# Recognition of a DUF6455 domain-containing protein by a nanobody

The target was a DUF6455 domain-containing protein from Rhodobacterales, possibly a single domain of the full protein.

Target sequence: MHSLGNPIKHFWLVQDMARSTGVDLAQARRDGRLSPEDWSAMVTRCRGCQWTEGCEHWLDANKQGADAEVPPGCANRAVFDRLRETV

Starting nanobody: EVQLVESGGGLVQPGGSLRLSCAASGRPVSSNDYGWFRQAPGQEREFVALIEKSSGKTDYSDSAKGRFTISRDNAKNTVYLQMNSLKPEDTGVYFCAAADVGPPLTIYWGQGTQVTVSS

Backbone model:
């Protein structure tokens, strides 16, 4: 049985991806664009991602950025793209 | 619910060592995944180390590997971060974090403890 990734690690990866792509998760939550259930689903989806090592390398290469395009390998790509559109 | 209190920070010379403690209350320390994060002045909080609740397996950031060790003591309900070969770049506030997967997923944070590495 394939287990989900570590919740501490994937919490951090979701936060870092948001920063790198210019998504303000806190504002999205205040605006009602990201429910608590949506937030939990983002982290759980990231925990099931098959591209974690690639994600980490991408984040390291983009650590100085704040408006990068969401990488196509990110399991949360659709959510991040949606939140970027509705700023 | 879980309350976390960090301690063990301080001023140390480069090459020195410190051991940080994260005293947990509310639940046994083995019931949650734990991690350490740090935040340098003017920078975002970053991942340092984690320990898995069930297996006790650990993982580290690239900057921490080989120098830092996360551990836990179930009897004392405490998580530790042993920091060796400290560098000025390690300066920052260190936070303990515990994850409750829920739903909803909840991250519990301590107040942080200051670590300063300078000559």
């Amino acid at each position: 049985m394939h287990s989900l990734g570590n919740p501490i690690k994937h919490f951090w990866l979701v936060q870092d991806m948001a920063r790198s792509t210019g998504v303000d998760l806190a504002q999205a939550r205040r605006d009602g664009r990201l429910s608590p259930e949506d937030w939990s689903a983002m982290v759980t989806r990231c925990r099931g991602c098959q591209w974690t090592e690639g994600c980490e390398h991408w984040l390291d290469a983009n650590k100085q950025g704040a408006d990068a395009e969401v990488p196509p390998g990110c399991a949360n790509r659709a959510v991040f793209d949606r939140l970027r559109e509705t700023v | 619910e879980v309350q976390l209190v960090e301690s063990g920070g301080g001023l140390v010379q480069p090459g020195g060592s410190l051991r940080l403690s994260c005293a947990a209350s509310g639940r046994p320390v083995s019931s949650n995944d734990y991690g350490w994060f740090r935040q340098a002045p003017g920078q975002e909080r970053e991942f340092v180390a984690l320990i898995e609740k069930s297996s006790g397996k650990t993982d580290y950031s690239d900057s921490a590997k080989g120098r830092f060790t996360i551990s836990r003591d179930n009897a004392k309900n405490t998580v530790y971060l042993q920091m060796n070969s400290l560098k000025p770049e390690d300066t920052g506030v260190y936070f303990c974090a515990a994850a409750d997967v829920g739903p909803p997923l909840t991250i519990y944070w301590g107040q942080g403890t200051q670590v300063t590495v300078s000559s």

The site was largely helical. The target's Pro7, Ile8, Phe11 and Trp12 formed a hydrophobic patch, accompanied by polar Asn6 and charged Lys9, while a second stretch contributed Ser40 and Val43. The nanobody met the patch with framework aromatics and its binding loops, CDR1 to CDR3.

Numbering runs sequentially along each chain, without an antibody scheme, and residues belong to the nanobody unless assigned to the target. All structures and binding outcomes described here were computed, not measured.

## 1. Positions 105 and 107

With phenylalanine in place of Leu105 and methionine in place of Ile107, predicted binding improved relative to the starting design.

In CDR3, Leu105 had rested against target Val43, with a backbone hydrogen bond to target Ser40. Phe105 kept both, spread across the target's Pro7, Phe11, Trp39 and Ser40, and added a backbone bond to that tryptophan. Met107 retained isoleucine's contact with target Phe11 and also reached target Ile8. Fuller burial of hydrophobic surface probably explained the gain, and both mutations were carried forward.

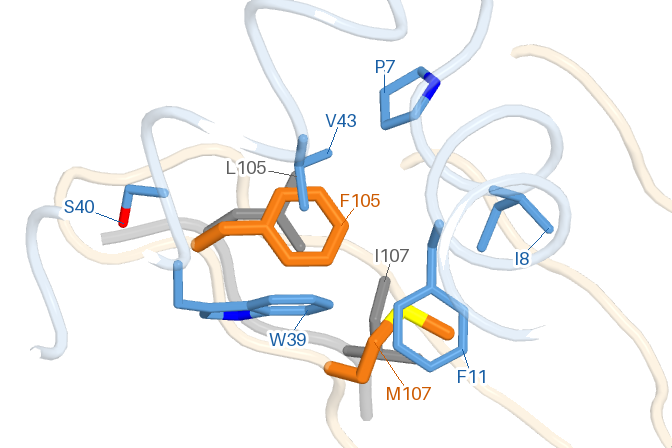
Phenylalanine at 105 and methionine at 107 (orange), the old side chains (gray), and target Pro7, Ile8, Phe11, Trp39, Ser40 and Val43 (blue). Each close-up shows one of several predicted models, with close polar atoms joined by dashes; the text follows the consensus of the predictions, so the two can differ.

## 2. Positions 34 and 50

Arginine in place of Tyr34, with threonine in place of Leu50, was flagged as making little difference to predicted affinity.

In CDR2, Leu50 had lain against the target's Asn6, Ile8 and Lys9. The smaller, polar threonine gave up the lysine but hydrogen-bonded to the asparagine, while Asp33 lost its own bond there, suggesting an even trade. Either residue at CDR1 position 34 only grazed target Ile8. Variant 1 remained the best design so far.

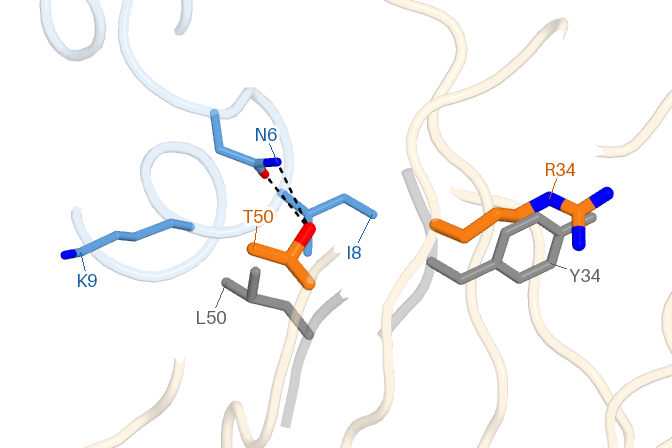
Threonine at 50 and arginine at 34, with target Asn6, Ile8 and Lys9.

## 3. Positions 32, 105 and 107

Isoleucine in place of Asn32, leucine in place of Phe105 and isoleucine in place of Met107 compromised modelled affinity for the target.

Position 32 in CDR1 made no lasting contact in either form. The two reversions withdrew position 105 from the target's Pro7 and Phe11, and position 107 from target Ile8. This thinner coverage was the likely cause, and the variant was dropped.

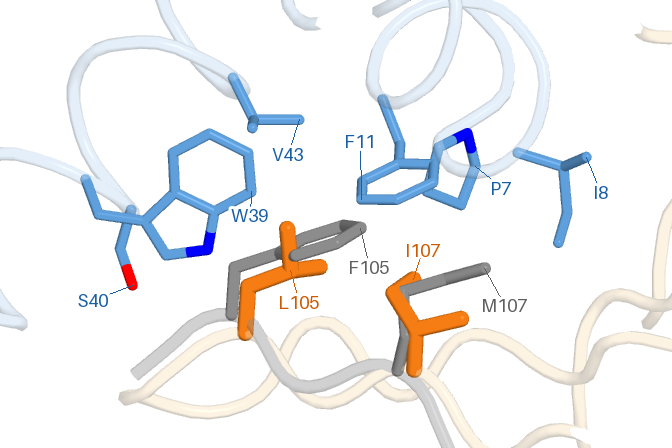
Leucine at 105 and isoleucine at 107, with target Pro7, Ile8, Phe11 and Trp39.

## 4. Positions 52 and 101

With aspartate in place of Glu52 and proline in place of Val101, computed binding improved over the best design so far.

Glu52 in CDR2 had hardly engaged target Asn6, whereas aspartate, one methylene shorter, hydrogen-bonded to it. In CDR3, proline surrendered valine's contact with target Pro7 and merely brushed target Arg47. The better-placed carboxylate offered the more obvious explanation, although proline may have stiffened the loop, and the effects were not separated. Both mutations were kept.

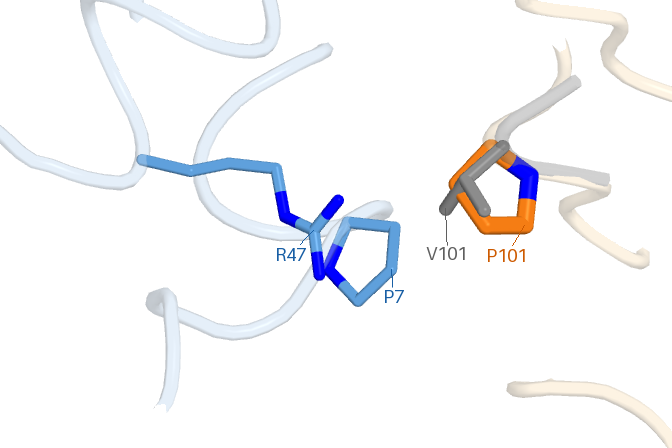
Proline in place of Val101, with target Pro7 and Arg47.

## 5. Positions 101 and 104

For alanine in place of Pro101 and leucine in place of Pro104, the prediction signalled essentially unchanged affinity.

Both CDR3 prolines had been marginal to the interface. Ala101 now met target Pro7 and Leu104 met target Glu37, but Phe105 lost its backbone bond to target Trp39. That loss, or a looser loop, may have offset the added packing. Variant 4 remained the best design so far.

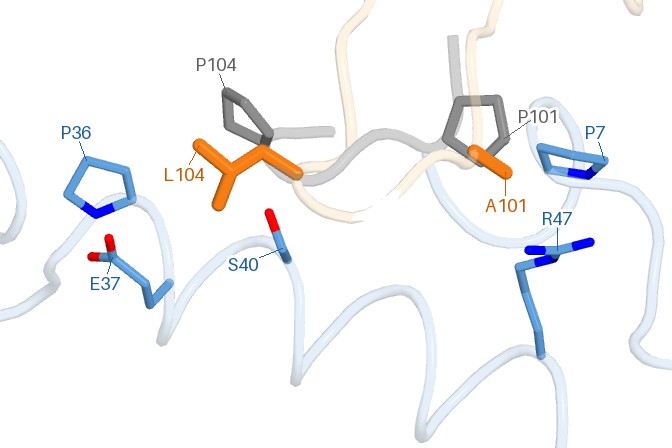
Leucine at 104 and alanine at 101, with target Pro7, Pro36, Glu37, Ser40 and Arg47.

## 6. Positions 33 and 99

Phenylalanine in place of Asp33 and valine in place of Ala99 severely compromised predicted affinity.

Asp33 in CDR1 had hydrogen-bonded to target Asn6 and touched target Pro7 and Ile8, and Ala99 in CDR3 had adjoined the same isoleucine. The variant could not be placed reliably on the target, so its contacts were unknown. Crowding and the removal of a polar partner were plausible causes. Neither mutation was kept.

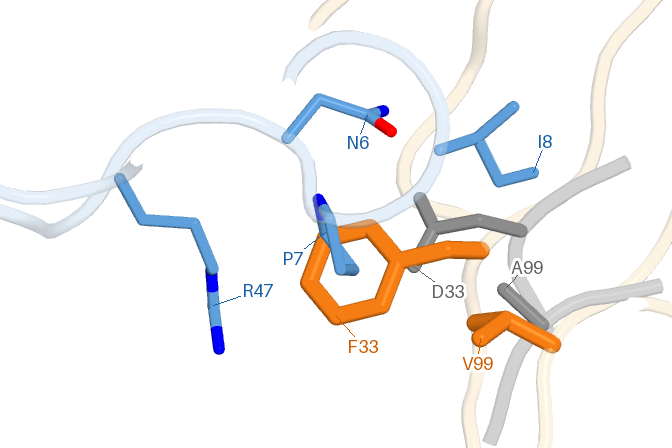
Phenylalanine at 33 and valine at 99, with target Asn6, Pro7, Ile8 and Arg47.

## 7. Positions 52, 57 and 107

With glutamate in place of Asp52, serine in place of Lys57 and phenylalanine in place of Met107, expected binding weakened relative to the best design so far.

Glu52 lacked aspartate's bond to target Asn6, and position 57 in CDR2 stayed unengaged. Phe107 touched the same residues as methionine, but the framework contacts shifted: target Trp12 passed from Glu46 and Phe47 to Arg45 and Trp109, and Phe37 left target Phe11. The missing bond or the altered seating could have been responsible. The variant was set aside.

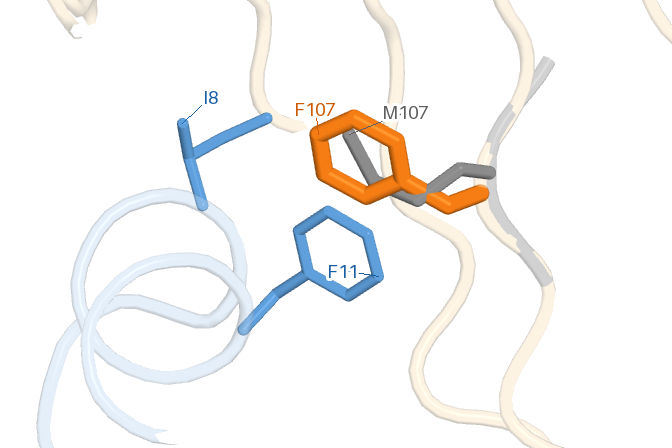
Phenylalanine in place of Met107, with target Ile8 and Phe11.

## 8. Positions 50, 52 and 105

Aspartate in place of Leu50, leucine in place of Asp52 and leucine in place of Phe105 were flagged for a large predicted loss of affinity.

No dependable binding geometry emerged. Judged from the earlier structure, the mutations put a charge beside hydrophobic target Ile8, removed a hydrogen-bond partner of target Asn6 and took away the broad aromatic contact of CDR3. Any of these could have contributed, and none was retained.

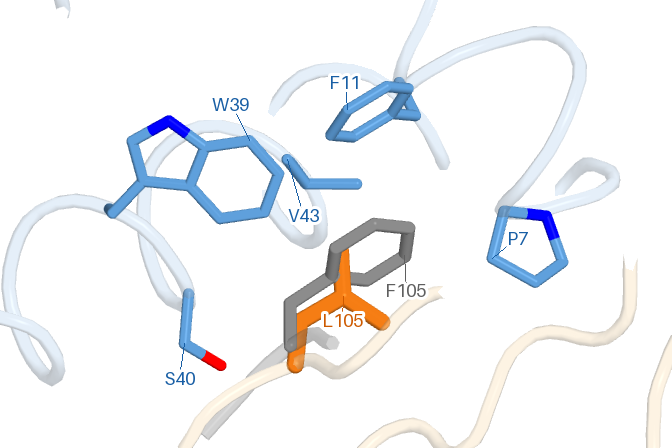
Leucine in place of Phe105, with target Pro7, Phe11, Trp39, Ser40 and Val43.

## 9. Positions 35 and 103

Aspartate in place of Gly35 and serine in place of Pro103 sharply reduced computed affinity.

Gly35 in CDR1 had only skimmed target Ile8, as Pro103 in CDR3 had skimmed target Ser40. The new complex was too uncertain to interpret. Glycine may have been leaving room for the target's isoleucine, in a space ill suited to a carboxylate. The variant was discarded.

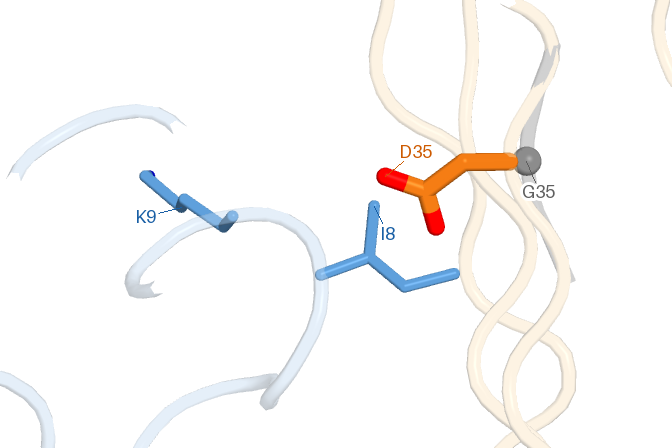
Aspartate in place of Gly35, overlaid on the earlier design's pose, with target Ile8 and Lys9.

## 10. Positions 34 and 104

With phenylalanine in place of Tyr34 and lysine in place of Pro104, modelled binding fell below that of the best design so far.

Like their predecessors, Phe34 and Lys104 scarcely reached the target's Ile8 and Ser40, respectively. Pro101 gained contact with target Pro7, while Phe105 lost its backbone bond to target Trp39. Variant 5 had tolerated that loss, perhaps because leucine at 104 supplied packing that lysine did not. Neither mutation was kept.

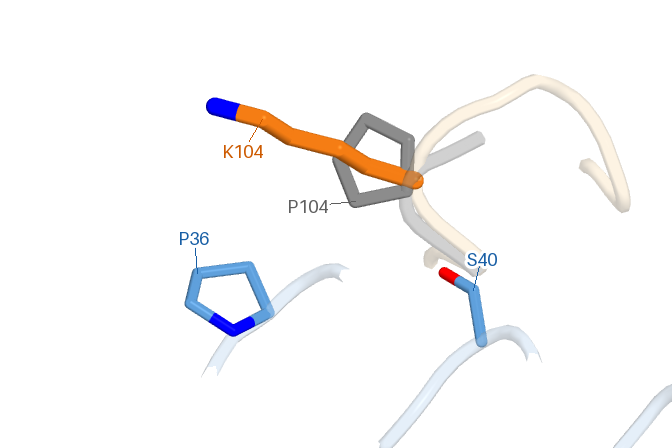
Lysine in place of Pro104, with target Pro36 and Ser40.

## 11. Positions 35, 50 and 59

For arginine in place of Gly35, alanine in place of Leu50 and phenylalanine in place of Asp59, the prediction pointed to a steep loss of affinity.

The variant found no convincing orientation and was dropped. Arginine presumably crowded target Ile8, alanine offered that residue less cover than leucine, and phenylalanine could not reproduce the salt bridge between Asp59 in CDR2 and target Lys9. Their shares in the loss were unresolved.

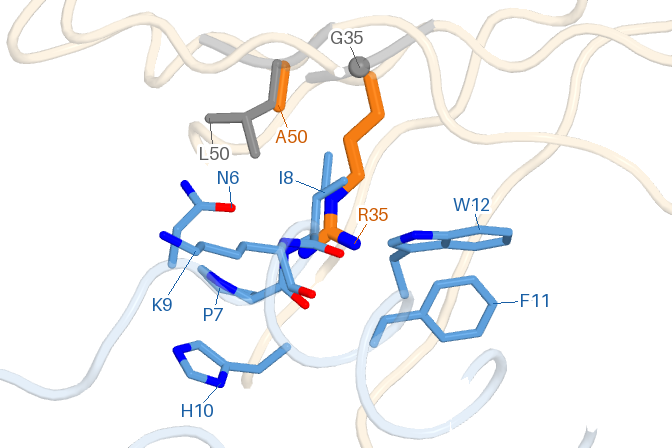
Arginine at 35 and alanine at 50, overlaid on the earlier design's pose, with target Asn6 through Trp12.

## 12. Positions 52 and 97

Glutamine in place of Asp52 and tyrosine in place of Ala97 greatly compromised expected affinity.

At the base of CDR3, tyrosine pressed against target Ile8, which alanine had hardly reached, and Arg45 gained a salt bridge to target Asp16. However, positions 52 and 33 both lost their bonds to target Asn6, Asp33 left target Pro7, and Phe37 left target Phe11. The bulky ring may have wedged the surfaces apart, making new contacts at the expense of more useful ones. The variant was not adopted.

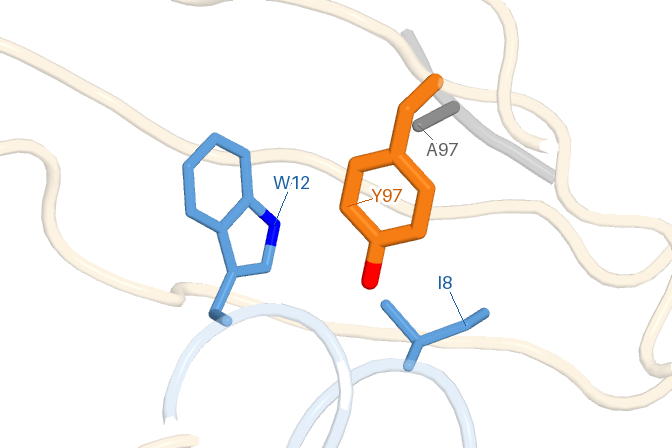
Tyrosine in place of Ala97, with target Ile8 and Trp12.

## 13. Positions 33 and 103

With threonine in place of Asp33 and lysine in place of Pro103, predicted binding was far weaker than for the best design so far.

Thr33 still hydrogen-bonded to target Asn6 and touched target Ile8, but no longer met target Pro7. Asp52 lost its bond to the asparagine, and Phe37 its contact with target Phe11. Lys103, like proline, remained peripheral. The contacts only partly explained so large a decline, and both mutations were dropped.

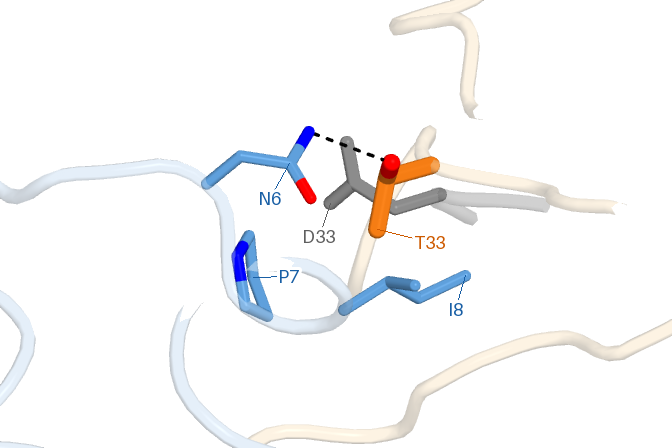
Threonine in place of Asp33, with target Asn6, Pro7 and Ile8.

## 14. Positions 35 and 97

Glutamine in place of Gly35, with threonine in place of Ala97, was flagged for a large fall in computed affinity.

Both original residues were small and lay just within reach of target Ile8. No trustworthy complex was obtained, but larger polar groups plausibly intruded on the space that isoleucine occupied. Variant 4 remained the best design so far.

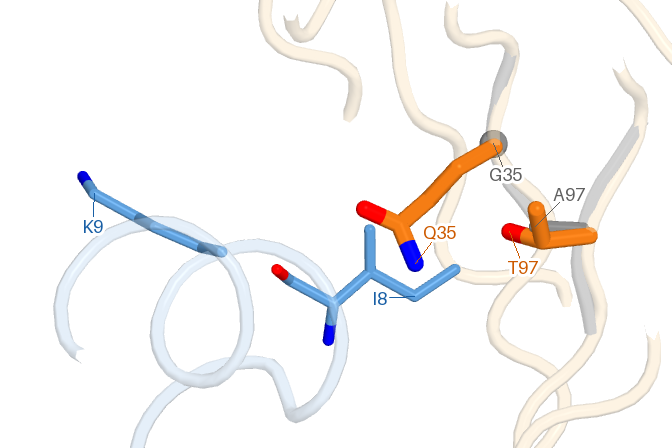
Glutamine at 35 and threonine at 97, overlaid on the earlier design's pose, with target Ile8 and Lys9.

## 15. Positions 33 and 35

Lysine in place of Asp33 and tyrosine in place of Gly35 drastically lowered modelled affinity.

Again the bound arrangement was uncertain. Lysine replaced a short acidic partner of target Asn6 with a long cation, and tyrosine introduced a ring beside target Ile8, so both polarity and shape were probably mismatched. Neither mutation was retained.

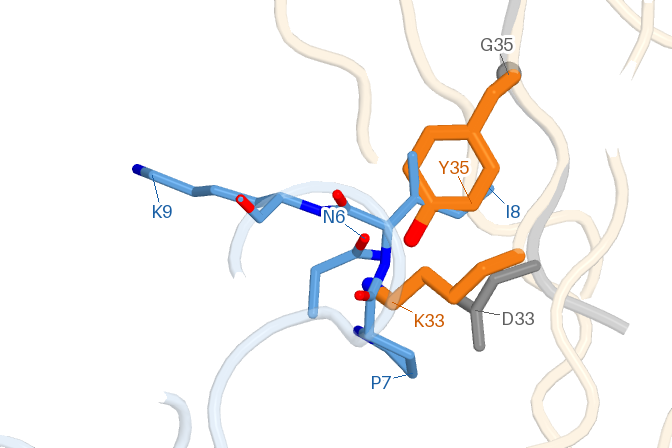
Lysine at 33 and tyrosine at 35, overlaid on the earlier design's pose, with target Asn6 through Lys9.

## 16. Positions 34, 103 and 104

With methionine in place of Tyr34, glycine in place of Pro103 and isoleucine in place of Pro104, predicted binding improved relative to the best design so far.

Whereas Pro104 had only grazed target Ser40, isoleucine settled against the target's Pro36 and Glu37. Pro101 gained contact with target Pro7, and Phe105 kept its backbone bonds. Met34 and Gly103 stayed marginal, although glycine's flexibility may have let the loop extend its packing without strain. All three mutations were carried forward.

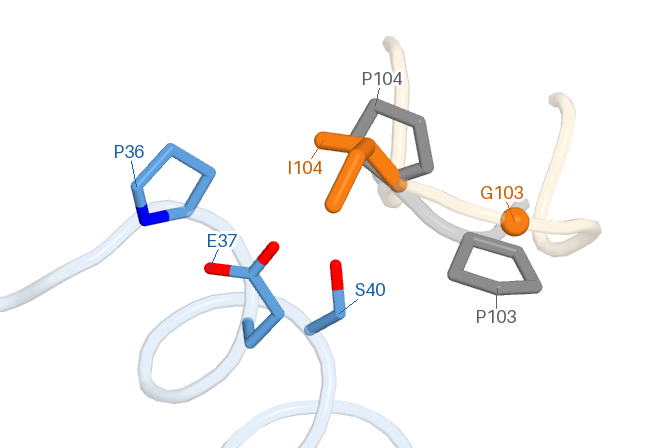
Isoleucine at 104 and glycine at 103, with target Pro36, Glu37 and Ser40.

## 17. Positions 101, 103 and 105

For threonine in place of Pro101, proline in place of Gly103 and leucine in place of Phe105, the prediction signalled a loss of affinity.

Thr101 preserved the contact with target Pro7. Leu105 held on to the target's Ser40 and Val43 but relinquished its Pro7, Phe11 and Trp39. As in variant 3, removal of the ring was a likely but unisolated cause. The mutations were not kept.

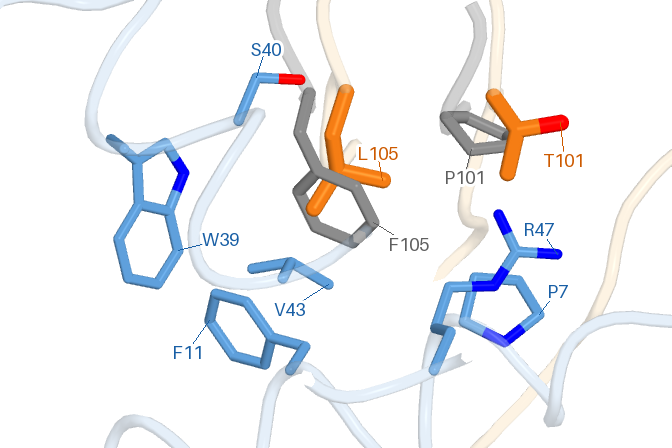
Leucine at 105 and threonine at 101, with target Pro7, Phe11, Trp39, Ser40 and Val43.

## What the predictions favored

Variant 16 was the best design overall, with far better predicted binding than the start. It combined Met34, Asp52, Pro101, Gly103, Ile104, Phe105 and Met107.

Final nanobody: EVQLVESGGGLVQPGGSLRLSCAASGRPVSSNDMGWFRQAPGQEREFVALIDKSSGKTDYSDSAKGRFTISRDNAKNTVYLQMNSLKPEDTGVYFCAAADPGGIFTMYWGQGTQVTVSS

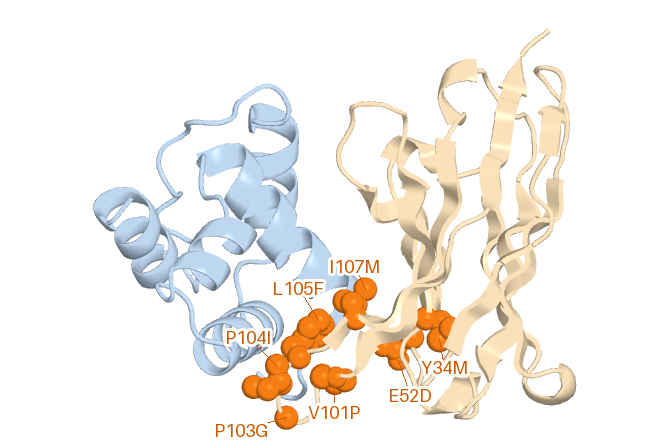
The final complex, with the target pale blue, the nanobody pale orange and side chains differing from the start as orange spheres.

The predictions favored broad hydrophobic coverage: an aromatic ring at 105 spanning the target's Pro7, Phe11, Trp39 and Val43, a flexible nonpolar chain at 107 over target Ile8 and Phe11, and isoleucine at 104, preceded by glycine, against target Pro36 and Glu37. Framework Phe37, Phe47 and Trp109 completed the cover of target Ile8, Phe11 and Trp12. At the polar edge, the preferred design offered aspartates at 33 and 52 to target Asn6, and another at 59 to target Lys9. Position 50 accommodated leucine or threonine.

The predictions disfavored bulk or charge around target Ile8: every variant that enlarged Gly35, Ala97 or Ala99 fared far worse. Replacing Asp33 or Asp52, or returning to leucine at 105, also always accompanied weaker predicted binding. Because mutations came in groups, these preferences remained inferences, but together they favored a binder that covered the hydrophobic patch, met target Asn6 with short acidic side chains and left room for target Ile8.